# Varying a nanobody against a BetR domain protein

A phenylalanine in a loop near the C-terminus of the target, a BetR domain protein, marked the site for this nanobody. Around it lay aliphatic and charged side chains from the neighbouring helices and loops.

Target sequence: MNKAKLYSALAMKEMHVNDFLKELNNHGLKLSKSAYYSRIRGEQEFDIKEIKTIVKVLNLTREEMNDIFFGELVS

Starting nanobody: EVQLVESGGGLVQPGRSLTLSCAASGFPFESYIMGWYRQAPGKQRELVAAILNLGTLYADSVKGRFTISRDNAKNSIYLQMNSLRPEDTALYYCAAVSITDSDKEYWGQGTQVTVSS

Computed backbone of the complex, before any changes:
Amino acid sequence: MNKAKLYSALAMKEMHVNDFLKELNNHGLKLSKSAYYSRIRGEQEFDIKEIKTIVKVLNLTREEMNDIFFGELVS
Amino acid sequence: EVQLVESGGGLVQPGRSLTLSCAASGFPFESYIMGWYRQAPGKQRELVAAILNLGTLYADSVKGRFTISRDNAKNSIYLQMNSLRPEDTALYYCAAVSITDSDKEYWGQGTQVTVSS
């Protein structure tokens, strides 16, 4: 996951972390602050269901979703 | 009818390699996120790798050892598993997840991978 691109998307929507996590919860994703920062630090990756919820909340395009979450190219 | 059929599992020694295959049918293959999950006894199912177009995602525990790939002509994905460890022992599932507004997701029955001396 490319955290710089995720942060840029949040900034463009003027969303802070607490607002973001609240909106994720409203869309059925109960993600704790601790679990969120574990993904940001690269200790875990977002699951596919989590990615789909983030895409919906942030209105990401397929290219933005791919650039943020699927950044490793097939070698 | 949608089908996901895994194959290629087996018993292997630590340090060896296996290639898993998943043949898909019954849905527009190229428009789905395709992925591999695994579940060990007594543990929760976890994402191993996923692919969308040419972009890939890997669990931290398999980075550098496992490679996901897809062949759109055969409607198939593959998981090349190198440097296998006993902790990779699990039932491996193929999954297909729609990226449209529908929450369609499909799962295979799984193929067992056992890494033991």

Binding was never measured, and every structure and outcome here was predicted by computation. Residues are numbered sequentially along each chain, without an antibody numbering scheme. Each step was compared with the current lead, the best design up to that point.

## Step 1: Ile33Val/Thr56Glu/Val97Asn

For the Ile33Val/Thr56Glu/Val97Asn variant, predicted affinity declined. In the starting binder, Ile33 of CDR1 lay against target Ile48 and Phe70, Thr56 of CDR2 hydrogen-bonded to target Glu72, and Val97 of CDR3 met target Ile48 and Lys52. The variant could not be placed reliably, and no single mutation could be blamed.

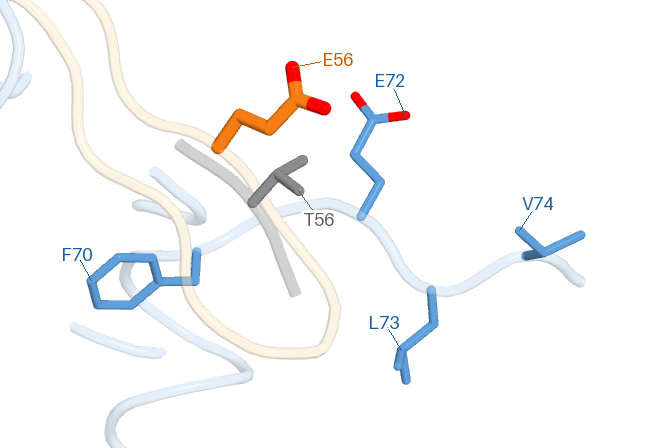
Thr56Glu near target Phe70, Glu72, Leu73 and Val74, with the old side chain gray, the new one orange and target residues blue. Each close-up shows one of several predicted models, with close polar atoms joined by dashes; the text counts only contacts that most of the models share.

## Step 2: Ala50Ile

Ala50Ile was predicted to be affinity-lowering. The methyl group of this CDR2 alanine had rested on target Ile48. The variant's binding geometry was uncertain, but a branched side chain probably needed more room than the position offered.

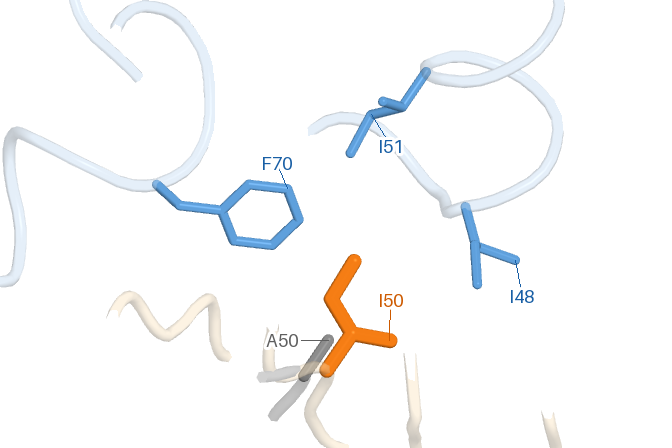
Ala50Ile beside target Ile48, Ile51 and Phe70.

## Step 3: Val97Arg

For this binder, Val97Arg greatly hindered predicted binding, and no dependable complex emerged. Valine had offered a compact nonpolar surface to target Ile48 and Lys52. Arginine plausibly crowded that spot while bringing positive charge near the lysine. The starting design remained the current lead.

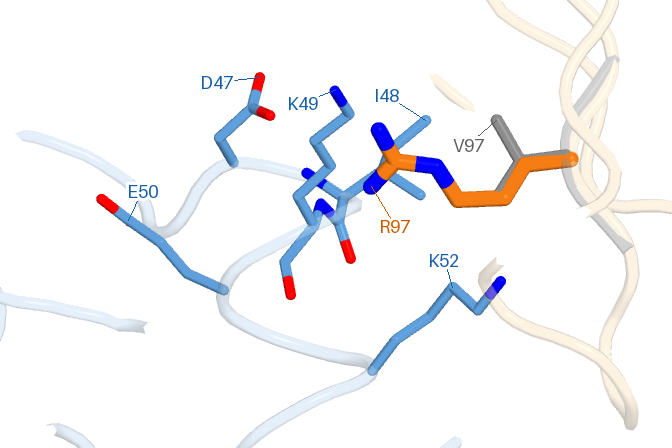
Val97Arg laid onto the earlier design's pose, near target Asp47, Ile48, Lys49, Glu50 and Lys52.

## Step 4: Thr56Ala

When Thr56Ala was tried, modelled binding rose, and the variant became the current lead. Threonine had touched target Val74 and hydrogen-bonded to the Glu72 backbone through both its side chain and main chain. Alanine instead paired its backbone with that of target Phe70, Gly71 and Glu72, suggesting that a smaller residue let the chains approach more closely. Binder Glu30 also gained a backbone hydrogen bond to target Arg62.

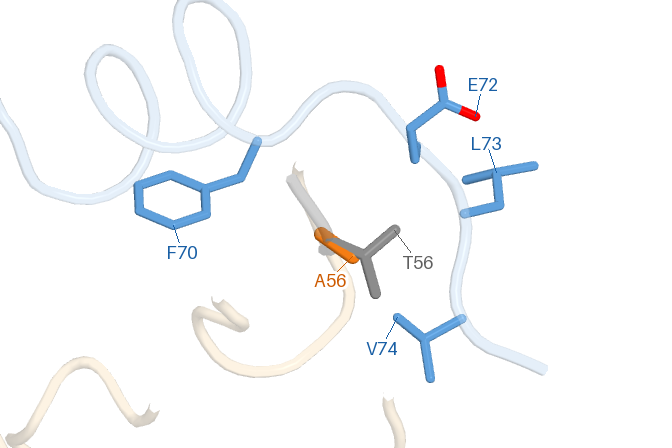
Thr56Ala beside target Phe70, Glu72, Leu73 and Val74.

## Step 5: Leu52Asn

The computed verdict on Leu52Asn was a loss. This CDR2 leucine had spanned target Arg62, Met65, Asn66 and Phe70, whereas asparagine reached only Phe70. Backbone hydrogen bonds from binder Glu30, Leu54 and Ala56 to target Arg62, Val74 and Phe70, respectively, also disappeared. Asparagine apparently surrendered packing without forming a polar bond in return.

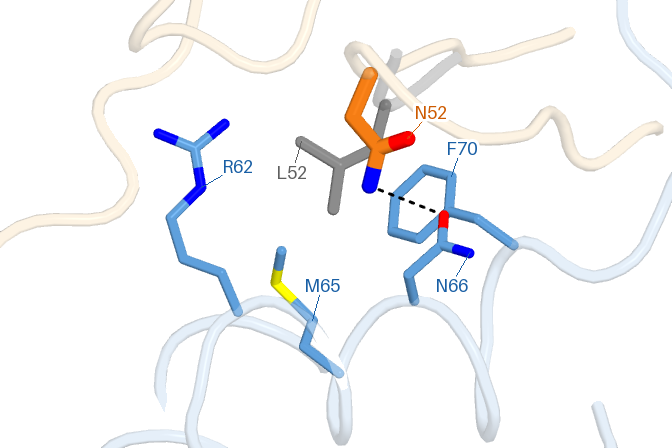
Leu52Asn among target Arg62, Met65, Asn66 and Phe70.

## Step 6: Ala56Leu

For the Ala56Leu variant, predicted affinity fell sharply, so alanine stayed. No trustworthy arrangement of the complex was obtained. Leucine's bulk may have prevented the close backbone pairing that alanine had made with target Phe70, Gly71 and Glu72.

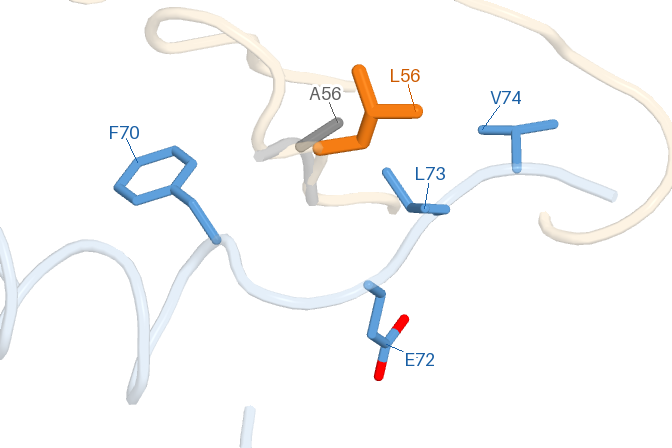
Ala56Leu near target Phe70, Glu72, Leu73 and Val74.

## Step 7: Leu52Thr

Leu52Thr was predicted to be affinity-enhancing and was carried forward. Threonine gave up leucine's contacts with target Arg62 and Met65, but stayed against Asn66 and Phe70 and hydrogen-bonded to Asn66. That bond, which asparagine had not made, may explain why these polar replacements fared differently.

Binder Leu54 also settled against target Asn66 and lost its backbone bond to Val74. The salt bridge from binder Lys63 moved from target Glu45 to Glu72.

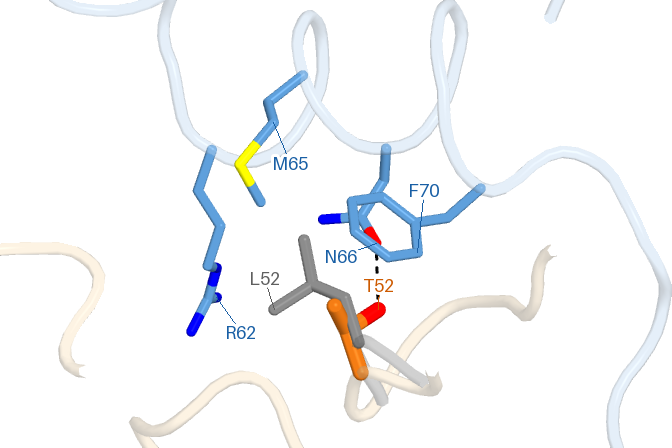
Leu52Thr among target Arg62, Met65, Asn66 and Phe70.

## Step 8: Ile33Leu/Leu54Asn/Ala56Thr

For this binder, Ile33Leu/Leu54Asn/Ala56Thr severely hindered modelled binding. Leu33 still met target Ile48 and Phe70, while Asn54 kept the contact with target Asn66 and added a backbone bond to Leu73. Thr56 touched target Leu73 and retained the backbone bond to Gly71, but not to Glu72.

Binder Ile51, Thr52 and Tyr58 lost their packing against target Val74, Asn66 and Glu72, respectively. The result agreed with the earlier preference for alanine at 56, although the mutations were not separated here.

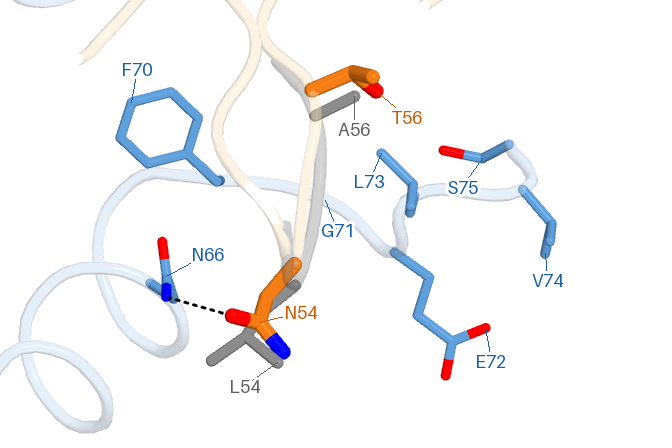
Ala56Thr and Leu54Asn with target Asn66 and the stretch from Phe70 to Ser75.

## Step 9: Leu54Val

When Leu54Val was tried, predicted binding held about steady, and the current lead kept leucine. Either side chain at this CDR2 position rested on target Asn66, so the shorter one seemed sufficient for that contact.

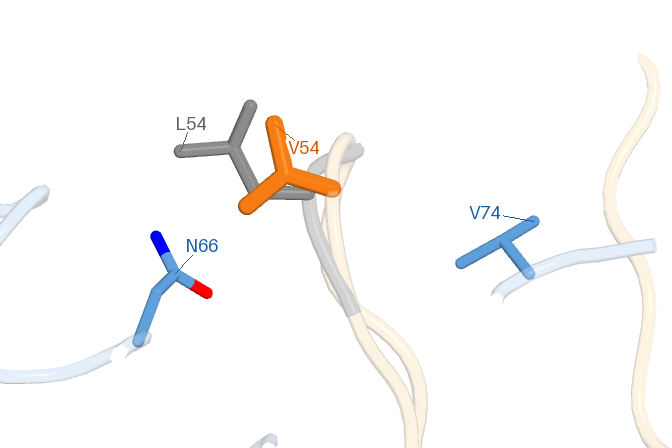
Leu54Val near target Asn66 and Val74.

## Step 10: Lys104Gly

The computed verdict on Lys104Gly was a gain, and glycine joined the current lead. This CDR3 position only grazed target Lys52 before and after, and binder Ser102 lost a backbone hydrogen bond to that lysine. The contacts therefore did not explain the result. Reduced charge repulsion or greater loop freedom might have contributed.

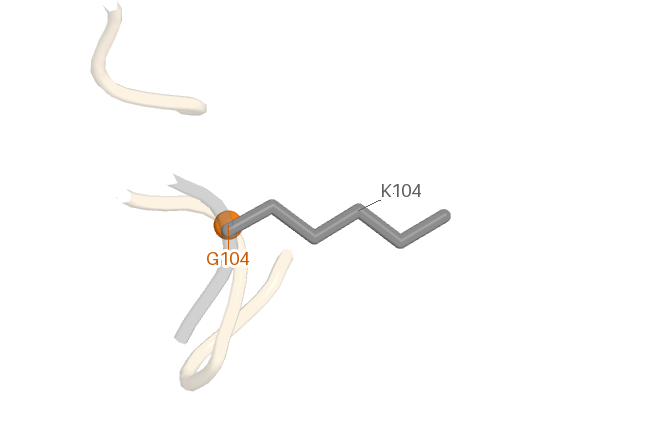
Lys104Gly, with no target residue close enough to be drawn.

## Step 11: Ile51Phe/Ala56His/Leu57Arg

For the Ile51Phe/Ala56His/Leu57Arg variant, predicted affinity declined steeply. In the current lead, Ile51 touched target Val74, Ala56 paired with the backbone of target Gly71 and Glu72, and Leu57 lay on target Phe70. Enlarging all three may have overcrowded the CDR2 face, but the variant had no reliable docked structure to confirm this.

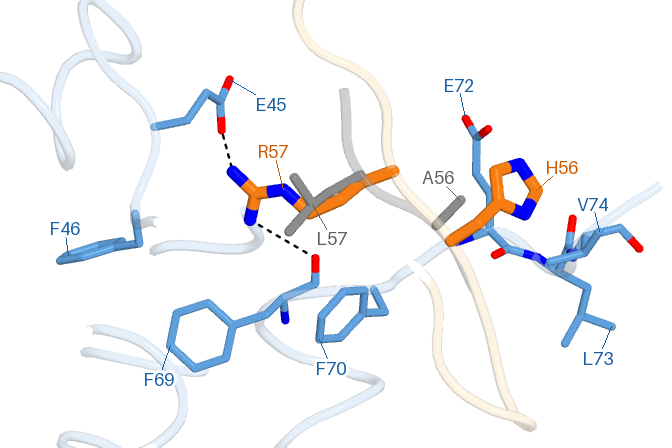
Leu57Arg and Ala56His near target Glu45, Phe46, Phe70, Glu72 and Val74.

## Step 12: Ser31Glu

Ser31Glu was predicted to be affinity-preserving and was not retained. Serine and glutamate alike made only marginal contact with target Arg62 from CDR1. Placing an opposite charge in the neighbourhood was not enough to produce a salt bridge.

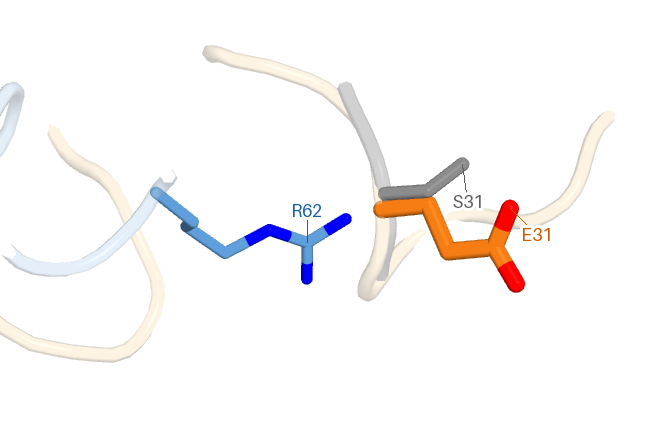
Ser31Glu near target Arg62.

## Step 13: Tyr58Arg

For this binder, Tyr58Arg was computed to be binding-neutral, and tyrosine stayed. Arginine preserved this CDR2 position's packing against target Glu72 and added a salt bridge to it, while binder Ala56 regained its backbone bond to target Phe70. The cost of stripping water from charged groups may have offset these additions.

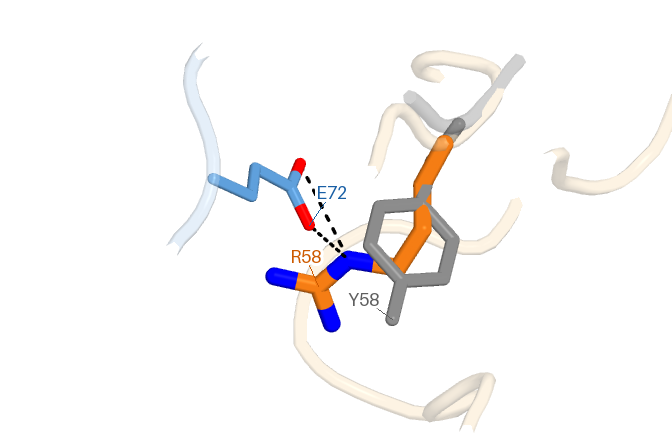
Tyr58Arg beside target Glu72.

## Step 14: Ile99Val

When Ile99Val was tried, modelled binding dropped. This CDR3 isoleucine had leaned on target Met65, and valine touched both Met65 and Val55. The contacts alone did not account for the decline, though the smaller side chain may have filled the hydrophobic space less completely.

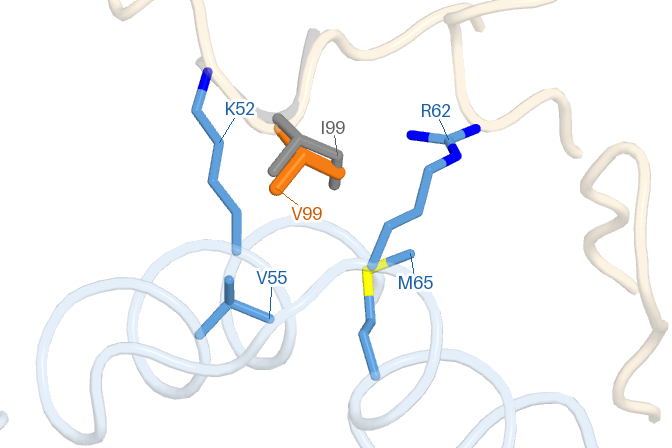
Ile99Val among target Lys52, Val55, Arg62 and Met65.

## Step 15: Val97Leu

The computed verdict on Val97Leu was a large loss. Leucine kept valine's contact with target Ile48 and also reached Lys52. However, binder Ala56 lost its backbone bond to target Gly71, as did binder Asp101 to target Lys52. As with arginine, the extra length probably fitted poorly, here perhaps shifting the binder enough to disturb distant bonds.

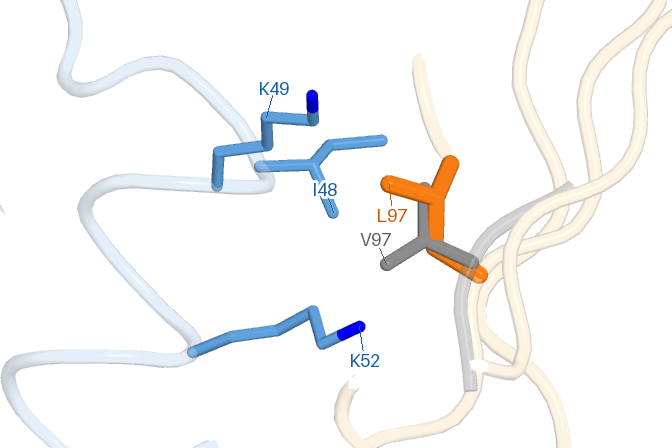
Val97Leu beside target Ile48, Lys49 and Lys52.

## Step 16: Leu57Tyr

For the Leu57Tyr variant, predicted affinity fell steeply, leaving the current lead unchanged. Tyrosine kept leucine's contact with target Phe70 and added packing and a hydrogen bond to Glu45. Binder Ala50 and Ala56 also gained contacts with target Phe70. Yet binder Asp60 now lay close to target Glu45, and repulsion between these carboxylates, or strain from the rigid ring, may have outweighed the additions.

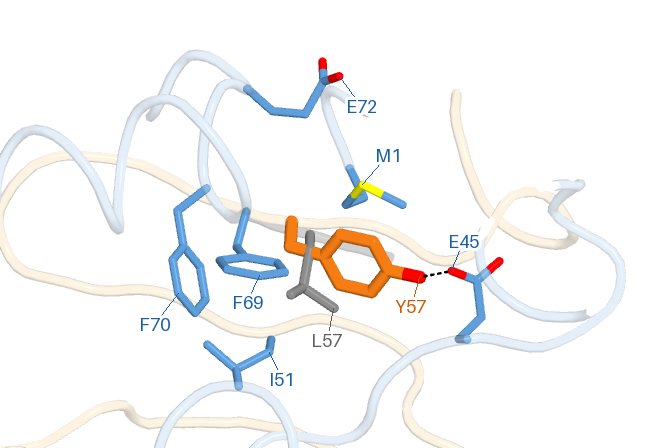
Leu57Tyr among target Met1, Glu45, Ile51, Phe69, Phe70 and Glu72.

## Step 17: Ser31Asp/Leu54Val/Leu57Met

Ser31Asp/Leu54Val/Leu57Met was predicted to be affinity-enhancing, and all three mutations were kept. Asp31 made a backbone hydrogen bond to target Arg62, which serine had scarcely reached, and Val54 maintained the contact with target Asn66. Met57 lay on target Phe70, as leucine had, and extended to Glu45.

Leu54Val alone had been neutral in an earlier lead, which pointed tentatively to the other mutations. Flexible methionine may have fitted where tyrosine did not, but its effect could not be separated from that of Asp31.

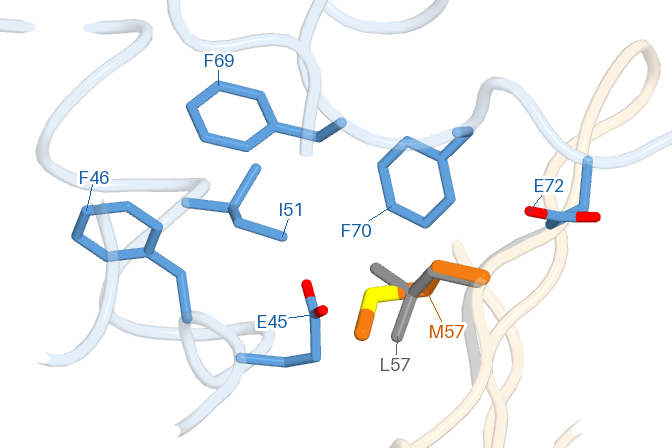
Leu57Met among target Glu45, Phe46, Ile51, Phe69, Phe70 and Glu72.

## The resulting design and the target's preferences

The best design of the series carried Ser31Asp/Leu52Thr/Leu54Val/Thr56Ala/Leu57Met/Lys104Gly. It ranked far above the start in predicted binding, and its interface was modelled with confidence.

Final sequence: EVQLVESGGGLVQPGRSLTLSCAASGFPFEDYIMGWYRQAPGKQRELVAAITNVGAMYADSVKGRFTISRDNAKNSIYLQMNSLRPEDTALYYCAAVSITDSDGEYWGQGTQVTVSS

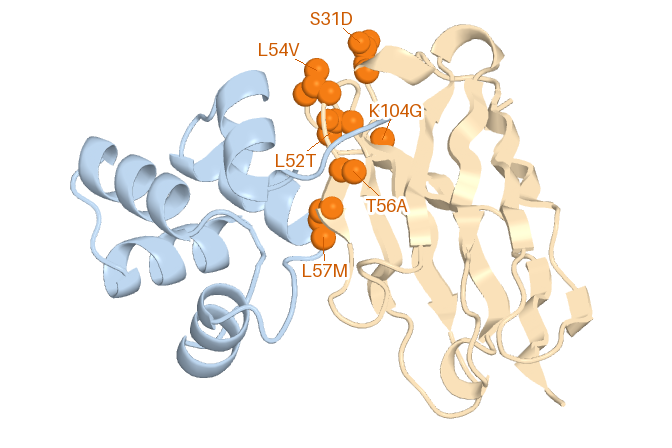
The whole final complex, with the target pale blue, the binder pale orange and side chains that differ from the start as orange spheres.

The predictions favored a closely fitted nonpolar surface over target Ile48, Met65 and Phe70. Binder Ile33, Tyr37, Leu47, Ala50 and Val97 surrounded target Ile48, while binder Ile99 met target Met65 and binder Met57 covered target Phe70. Size mattered in both directions: alanine was preferred to isoleucine at 50 and valine to leucine at 97, but isoleucine to valine at 99.

In CDR2, the predictions favored a small residue at 56, allowing backbone pairing with target Gly71 and Glu72, and threonine at 52, hydrogen-bonded to target Asn66. Other polar contacts linked binder Tyr37 to target Asp47, binder Glu105 to target Lys49, and the CDR3 backbone to target Lys52. Glycine was preferred to lysine at binder position 104, while positions 31, 54 and 58 tolerated the single mutations tried.

The changes to avoid, by these predictions, were added bulk at binder positions 50, 56 and 97, asparagine at 52, and tyrosine at 57. Extra contacts alone were a poor guide, since several variants gained them without any rise in predicted affinity.